The target is a DUF2288 domain-containing protein from Burkholderiaceae.

Target sequence: MALTVVPSPHAMSSNTPPSASHSPLYLNLLGETAKIDWCDLERFFAQGKLLSVARDLDLVSVAEAIASDDKEQVTRWLSAGHVERMQAGTAQDYATRNPELWAVVVSPWVCVQARS

Starting minibinder sequence: SKEEELEELIKFYEPLFKKREKEIKELKEEEKLYKRAGAPEEKLRKVSSKISRKEKIRKMEMEIFKRDAKKILQ

Here is the predicted structure of the unmutated complex.
Amino acid sequence: MALTVVPSPHAMSSNTPPSASHSPLYLNLLGETAKIDWCDLERFFAQGKLLSVARDLDLVSVAEAIASDDKEQVTRWLSAGHVERMQAGTAQDYATRNPELWAVVVSPWVCVQARS
Amino acid sequence: SKEEELEELIKFYEPLFKKREKEIKELKEEEKLYKRAGAPEEKLRKVSSKISRKEKIRKMEMEIFKRDAKKILQ
Repeated sequence: MALTVVPSPHAMSSNTPPSASHSPLYLNLLGETAKIDWCDLERFFAQGKLLSVARDLDLVSVAEAIASDDKEQVTRWLSAGHVERMQAGTAQDYATRNPELWAVVVSPWVCVQARS
Repeated sequence: SKEEELEELIKFYEPLFKKREKEIKELKEEEKLYKRAGAPEEKLRKVSSKISRKEKIRKMEMEIFKRDAKKILQ
């Protein structure tokens, strides 16, 4: 129980952030992230359950922020358009191109990101 | 009614659950055949990866189903 508050031994030597140490929640969501075809997501689009995640964001980090109720970060992404309720144009594009999609559930949402 | 909503939800998900169960079962049988035949490690890894992916999709579908059912029953 005496875990101290010294998370980074290198903070004083440079501005280099700690190596990517990920929370247990992040690691669980990473393991739950799956490659999926549009045909298996189409029904959830029709129900308004899909969130589009911009290609340059880390899909799992977005899911983690939503799962942990990080309202400030989620609001920033929504305002910037980097995360949004999936639009019909995006859904039509995926139905046409069938790109490589990755998805993770953070109830009630399915976060979806195209890799191509 | 709540019963009618739940029945519609089950009808929506039942084909998805059956599809995944069949896919996973068939892939596991393929994996058994490869192991018995001494197939190259690359083939074993590919089929194992497919199984893992299908199990993740099945789990995702189940999570969504459970949440939707919970909403109906509230």

All structures and effects on binding described here are a prediction model's estimates, presumably reasonable but not measured.

## Candidate 1: F12E

Computationally, the binder carrying F12E binds far more favorably than the starting design. The starting binder cannot be placed on the target with confidence, whereas the mutant can, with E12 in its first helix forming a salt bridge to target R43 and a hydrogen bond to target Q47. These polar partners probably suit a carboxylate much better than a phenyl ring, which can make neither interaction. This candidate becomes the current lead.

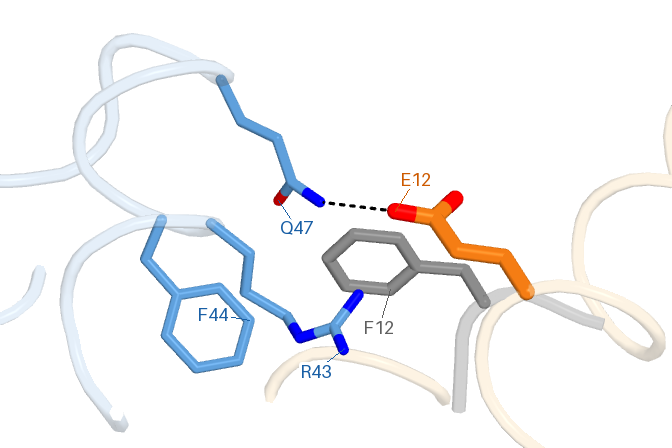
F12E beside target R43, F44 and Q47, with the old side chain in gray, the new one in orange and target residues in blue. Dashes in these pictures mark polar contacts in a single prediction; the text goes by what most predictions agree on, which may be fewer bonds.

## Candidate 2: R20K

In mutant R20K, predicted target binding is greatly diminished. In the current lead, R20 of the first helix forms a salt bridge with target D40; with lysine there, the binder has no reliable placement. Since the positive charge is conserved, the site seems to need something more from arginine, perhaps its reach or its broad guanidinium group. The lead keeps R20.

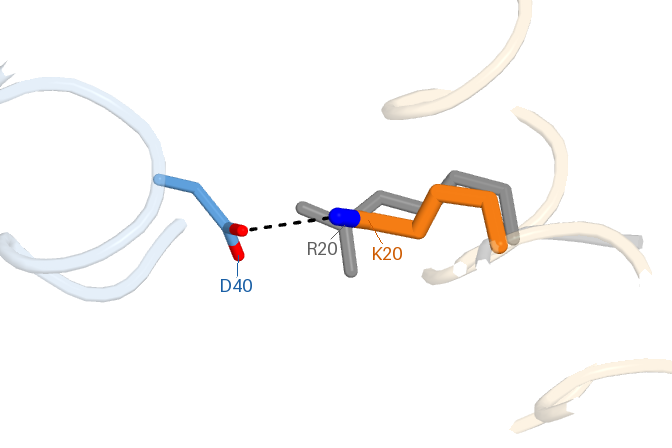
R20K shown with target D40.

## Candidate 3: I57R

The computed result for I57R is much weaker binding to the target. Binder I57, in the second helix, rests against target I36, and the arginine variant yields no trustworthy complex. A long, charged side chain is presumably a poor substitute in a contact between aliphatic groups. The mutation is dropped.

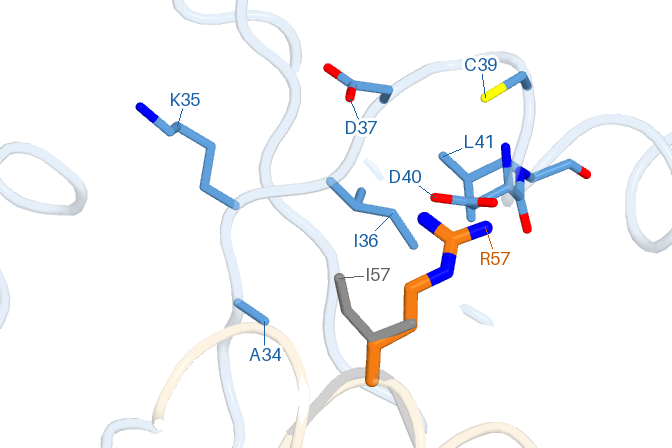
I57R overlaid on the earlier design's pose, with target A34, K35, I36, D37, C39, D40 and L41.

## Candidate 4: R53D

Model output for R53D indicates improved binding to the target. Both arginine and aspartate at this second-helix position lie against target K35, so the likely benefit is electrostatic: a negative charge replaces a positive one beside the lysine. A close approach of like charges, between binder E61 and target D40, also disappears. R53D joins F12E in the current lead.

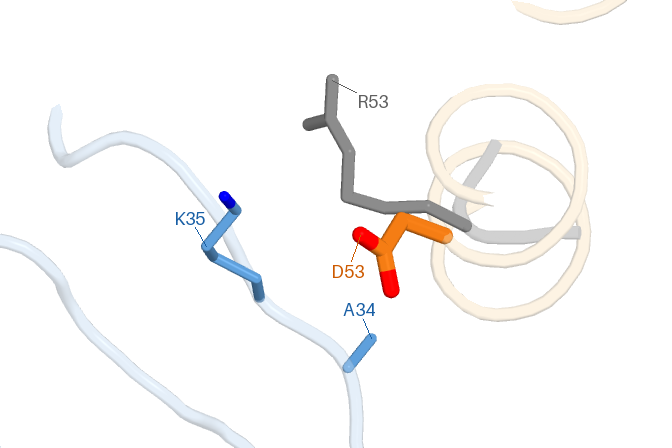
R53D shown with target A34 and K35.

## Candidate 5: K56Y

The binder carrying K56Y is predicted to bind far less favorably than the current lead. Binder K56, in the second helix, hydrogen-bonds to the backbone of target G31 and T33 and lies along target E32 and A34. With tyrosine, the model finds no convincing bound arrangement, possibly because a wide, rigid ring cannot fit where the flexible lysine does. K56 is retained.

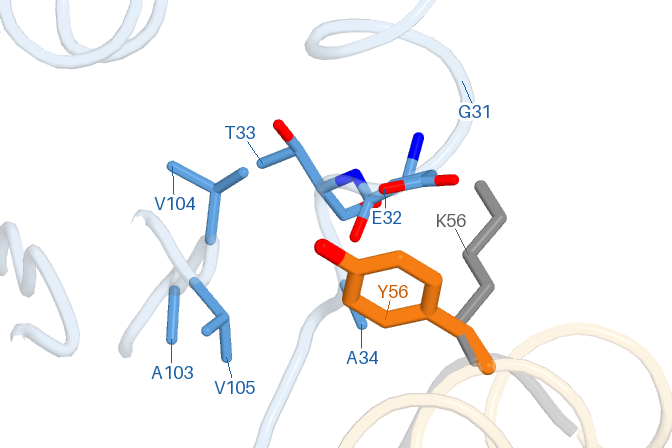
K56Y overlaid on the earlier design's pose, with target G31, E32, T33, A34, A103, V104 and V105.

## Candidate 6: M60V+E61F

In mutant M60V+E61F, modelled target binding is sharply diminished. Both positions lie in the binder's second helix. M60 touches target A34, A103 and V105, of which the shorter valine reaches only V105. Binder F61 keeps the glutamate's contact with target F44 and adds target I36 and D40.

The wider interface shifts too. Binder E12 and R67 gain hydrogen bonds to target R43 and P108, respectively, but R67 nears the like charge of target K49. Binder K19 loses its salt bridge to target D40, binder D53 its packing with target K35, and binder K56 its bond to the target T33 backbone. This candidate alone cannot apportion the loss between the mutations, and neither is kept.

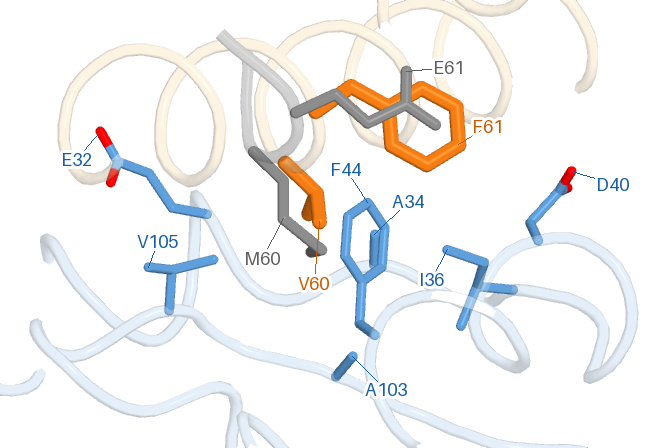
M60V+E61F shown with target E32, A34, I36, D40, F44, A103 and V105.

## Candidate 7: R20M

Much weaker binding to the target is computed for R20M. Binder R20 both lies against target D40 and forms a salt bridge with it, while the methionine variant cannot be positioned reliably. Methionine offers length without charge, and lysine offered charge without a guanidinium group, so the pairing appears to depend on arginine's particular chemistry. R20 stays.

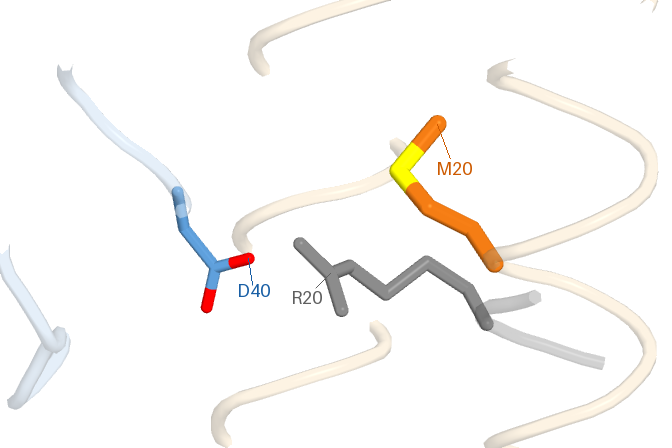
R20M shown with target D40.

## Candidate 8: K56V

For K56V, the model reports severely impaired binding to the target. Valine still touches target E32 and A34 but makes no hydrogen bonds to the backbone of target G31 and T33, and binder E61 again approaches the like charge of target D40. Valine may be too small to repay the lost bonds with additional packing. The current lead is unchanged.

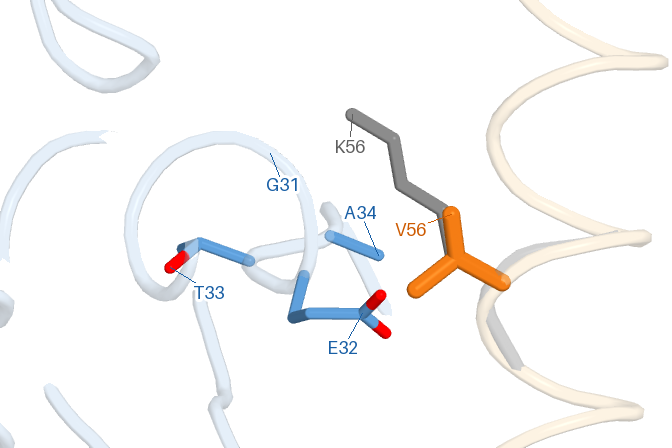
K56V shown with target G31, E32, T33 and A34.

## Candidate 9: Y13R+R67K

Computationally, the binder carrying Y13R+R67K binds less favorably than the current lead. In the first helix, Y13 packs against target F44, whereas R13 sits near the positive charge of target R43. In the second, R67 grazes target S107 and P108, and K67 only S107. Binder I64 gains contact with target P108, while binder E12 loses its hydrogen bond to target Q47. Trading aromatic packing for repulsion could be costly, but the mutations' effects are not separated here. Neither is carried forward.

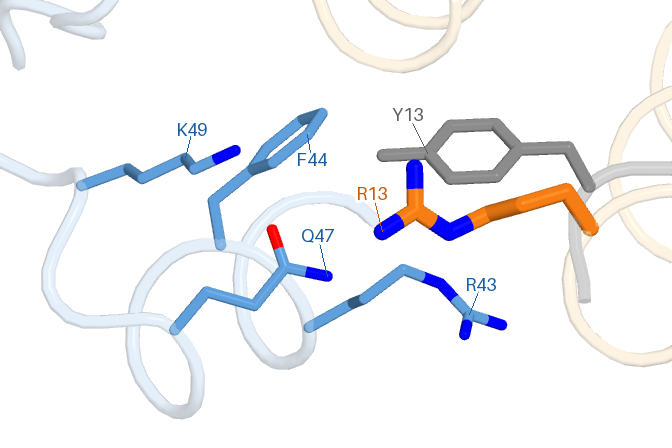
Y13R shown with target R43, F44, Q47 and K49.

## Candidate 10: Y13H

In mutant Y13H, predicted target binding is diminished. Histidine forms a hydrogen bond to target R43 but gives up the tyrosine's contact with target F44. Both replacements at binder position 13 lose that contact, which suggests that packing a large ring against F44 is worth more than the new polar interaction. The lead keeps Y13.

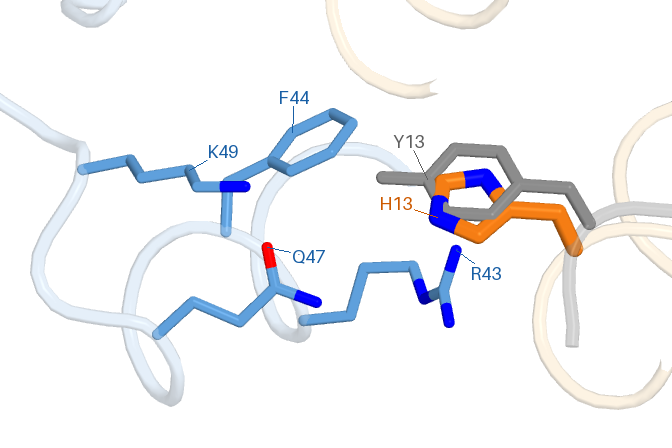
Y13H shown with target R43, F44, Q47 and K49.

## Candidate 11: K56I

Computed binding to the target is essentially unaltered by K56I. Isoleucine forfeits the lysine's hydrogen bonds to the target backbone but packs across target E32, T33 and A34, and binder D53 gains contact with A34. Those bonds therefore appear replaceable by sufficient nonpolar contact, which isoleucine may supply where valine is too small and tyrosine too bulky. With no clear gain, the current lead retains K56.

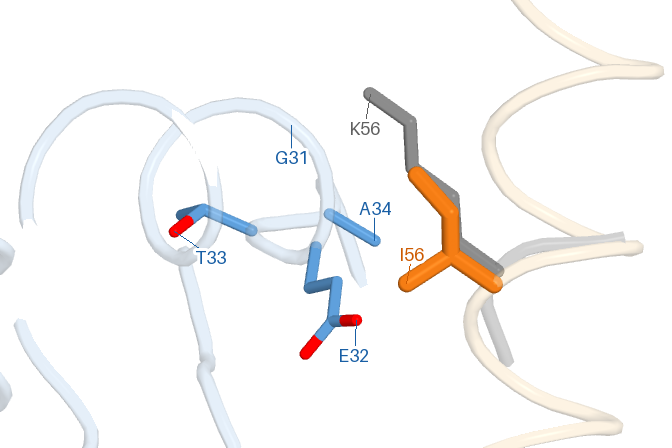
K56I shown with target G31, E32, T33 and A34.

## Candidate 12: I64L+R67H

Model output for I64L+R67H shows greatly improved binding to the target. In the binder's second helix, I64 contacts target F44 and K49, whereas L64 settles among the nonpolar target residues F44, V105, P108 and V110. Binder H67 packs against target S107 and P108, which arginine only skimmed, and binder K56 adds contact with target G31. A closer fit to this largely hydrophobic surface plausibly explains the gain, although neither mutation can be credited alone. Both enter the current lead.

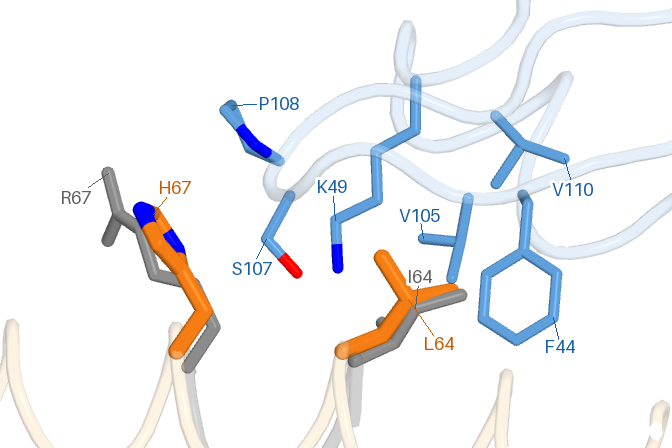
I64L+R67H shown with target F44, K49, V105, S107, P108 and V110.

## Candidate 13: L64F

The binder carrying L64F is expected to bind far less favorably than the current lead. Phenylalanine keeps contact with target F44, P108 and V110 but exchanges target V105 for K49. Binder M60 shifts from target A103 to V110, and binder K56 no longer packs against target G31. A new contact between binder D53 and target A34, and relief of repulsion between binder E63 and target E32, evidently do not compensate. The ring may be too large for the site, disturbing how the helix sits. L64 is kept.

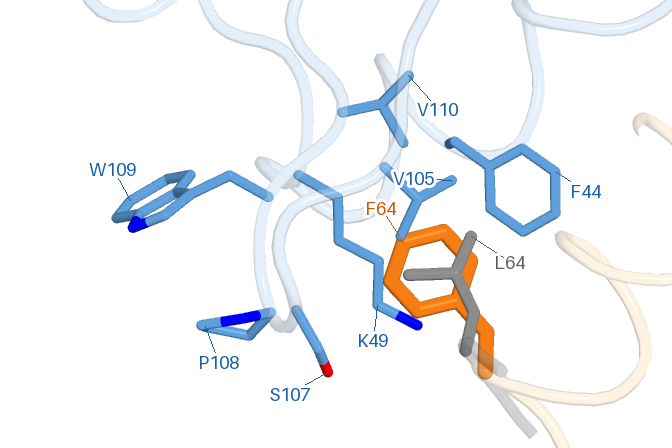
L64F shown with target F44, K49, V105, S107, P108, W109 and V110.

## Candidate 14: H67L

In mutant H67L, modelled target binding is reduced. Histidine lies against both S107 and P108 of a target loop, while leucine reaches only P108, and binder L64 loses its own contact with that proline. The flat, polar imidazole may match this loop better than a branched aliphatic group. H67 remains in the lead.

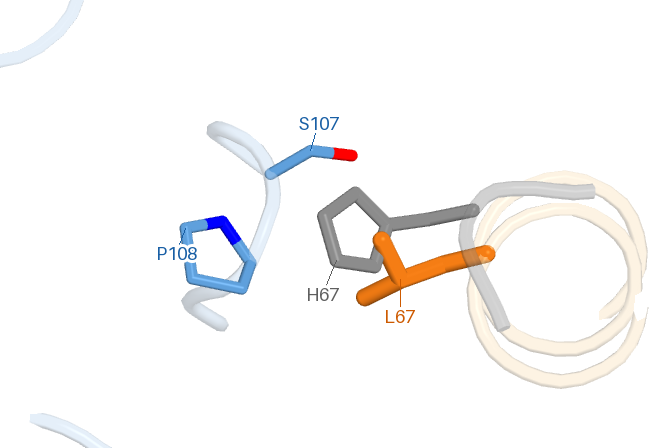
H67L shown with target S107 and P108.

## Candidate 15: M60V

The computed effect of M60V is much weaker binding to the target. Methionine stretches along the target strand at A103, V104 and V105, whereas valine touches only V105. Binder D53 also loses a hydrogen bond to the target K35 backbone, and binder K56 its packing with target G31 and E32. Reach seems important here, and the result suggests that M60V could account for the loss with M60V+E61F, although that arose in an earlier lead. M60 is retained.

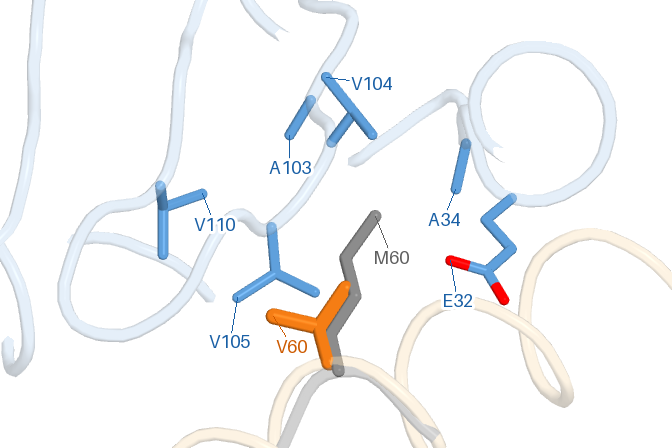
M60V shown with target E32, A34, A103, V104, V105 and V110.

## Candidate 16: E61Q

For E61Q, the model gives impaired binding to the target. Glutamate and glutamine at this binder position both rest against target F44, so the contacts do not explain the difference. The current lead keeps E61.

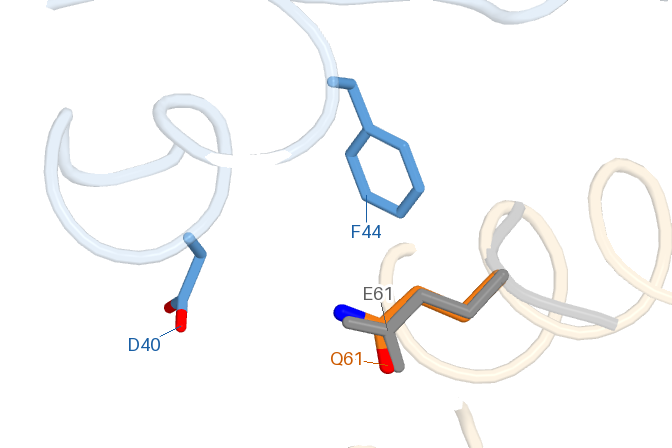
E61Q shown with target D40 and F44.

## The resulting design

The best design in the series carries F12E+R53D+I64L+R67H. Its interface is modelled with confidence, and it is predicted to bind far better than the starting design.

Final sequence: SKEEELEELIKEYEPLFKKREKEIKELKEEEKLYKRAGAPEEKLRKVSSKISDKEKIRKMEMELFKHDAKKILQ

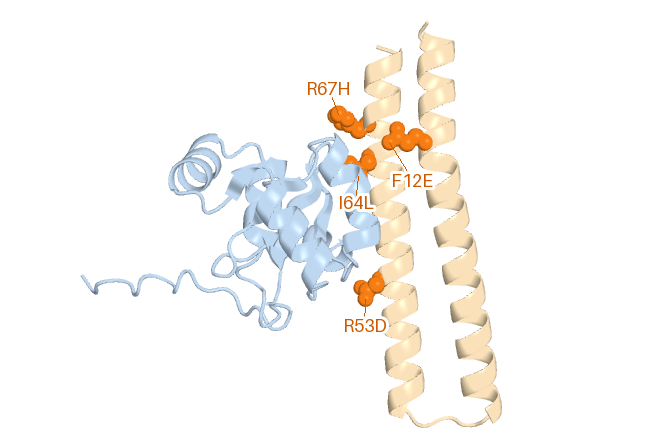
The whole final complex, with the target in pale blue, the binder in pale orange and side chains that differ from the start as orange spheres.

## What the target favors

On the binder's first helix, the predictions favor charges complementary to the target helix: glutamate at 12 for target R43 and Q47, and arginine at 20, alongside K19, for target D40. Between them, binder Y13 supplies an aromatic ring for target F44, and binder L16 rests on target R43.

On the second helix, they favor nonpolar side chains of well-matched size: isoleucine at 57 for target I36, a long methionine at 60 for the target strand from A103 to V105, and leucine at 64 for target F44, V105, P108 and V110. Around this core, aspartate at 53 suits target K35, histidine at 67 suits target S107 and P108, and position 56 accepts either a hydrogen-bonding lysine or a well-packed isoleucine. Binder K59 and D68 form salt bridges with target E32 and K49, respectively, although neither position is varied here.

The predictions disfavor phenylalanine at binder position 12, arginine at 53 or 57, the short valine at 56 or 60, and bulky rings at 56 or 64. They also weigh against Y13H and H67L, which give up packing, and against the seemingly conservative R20K and E61Q.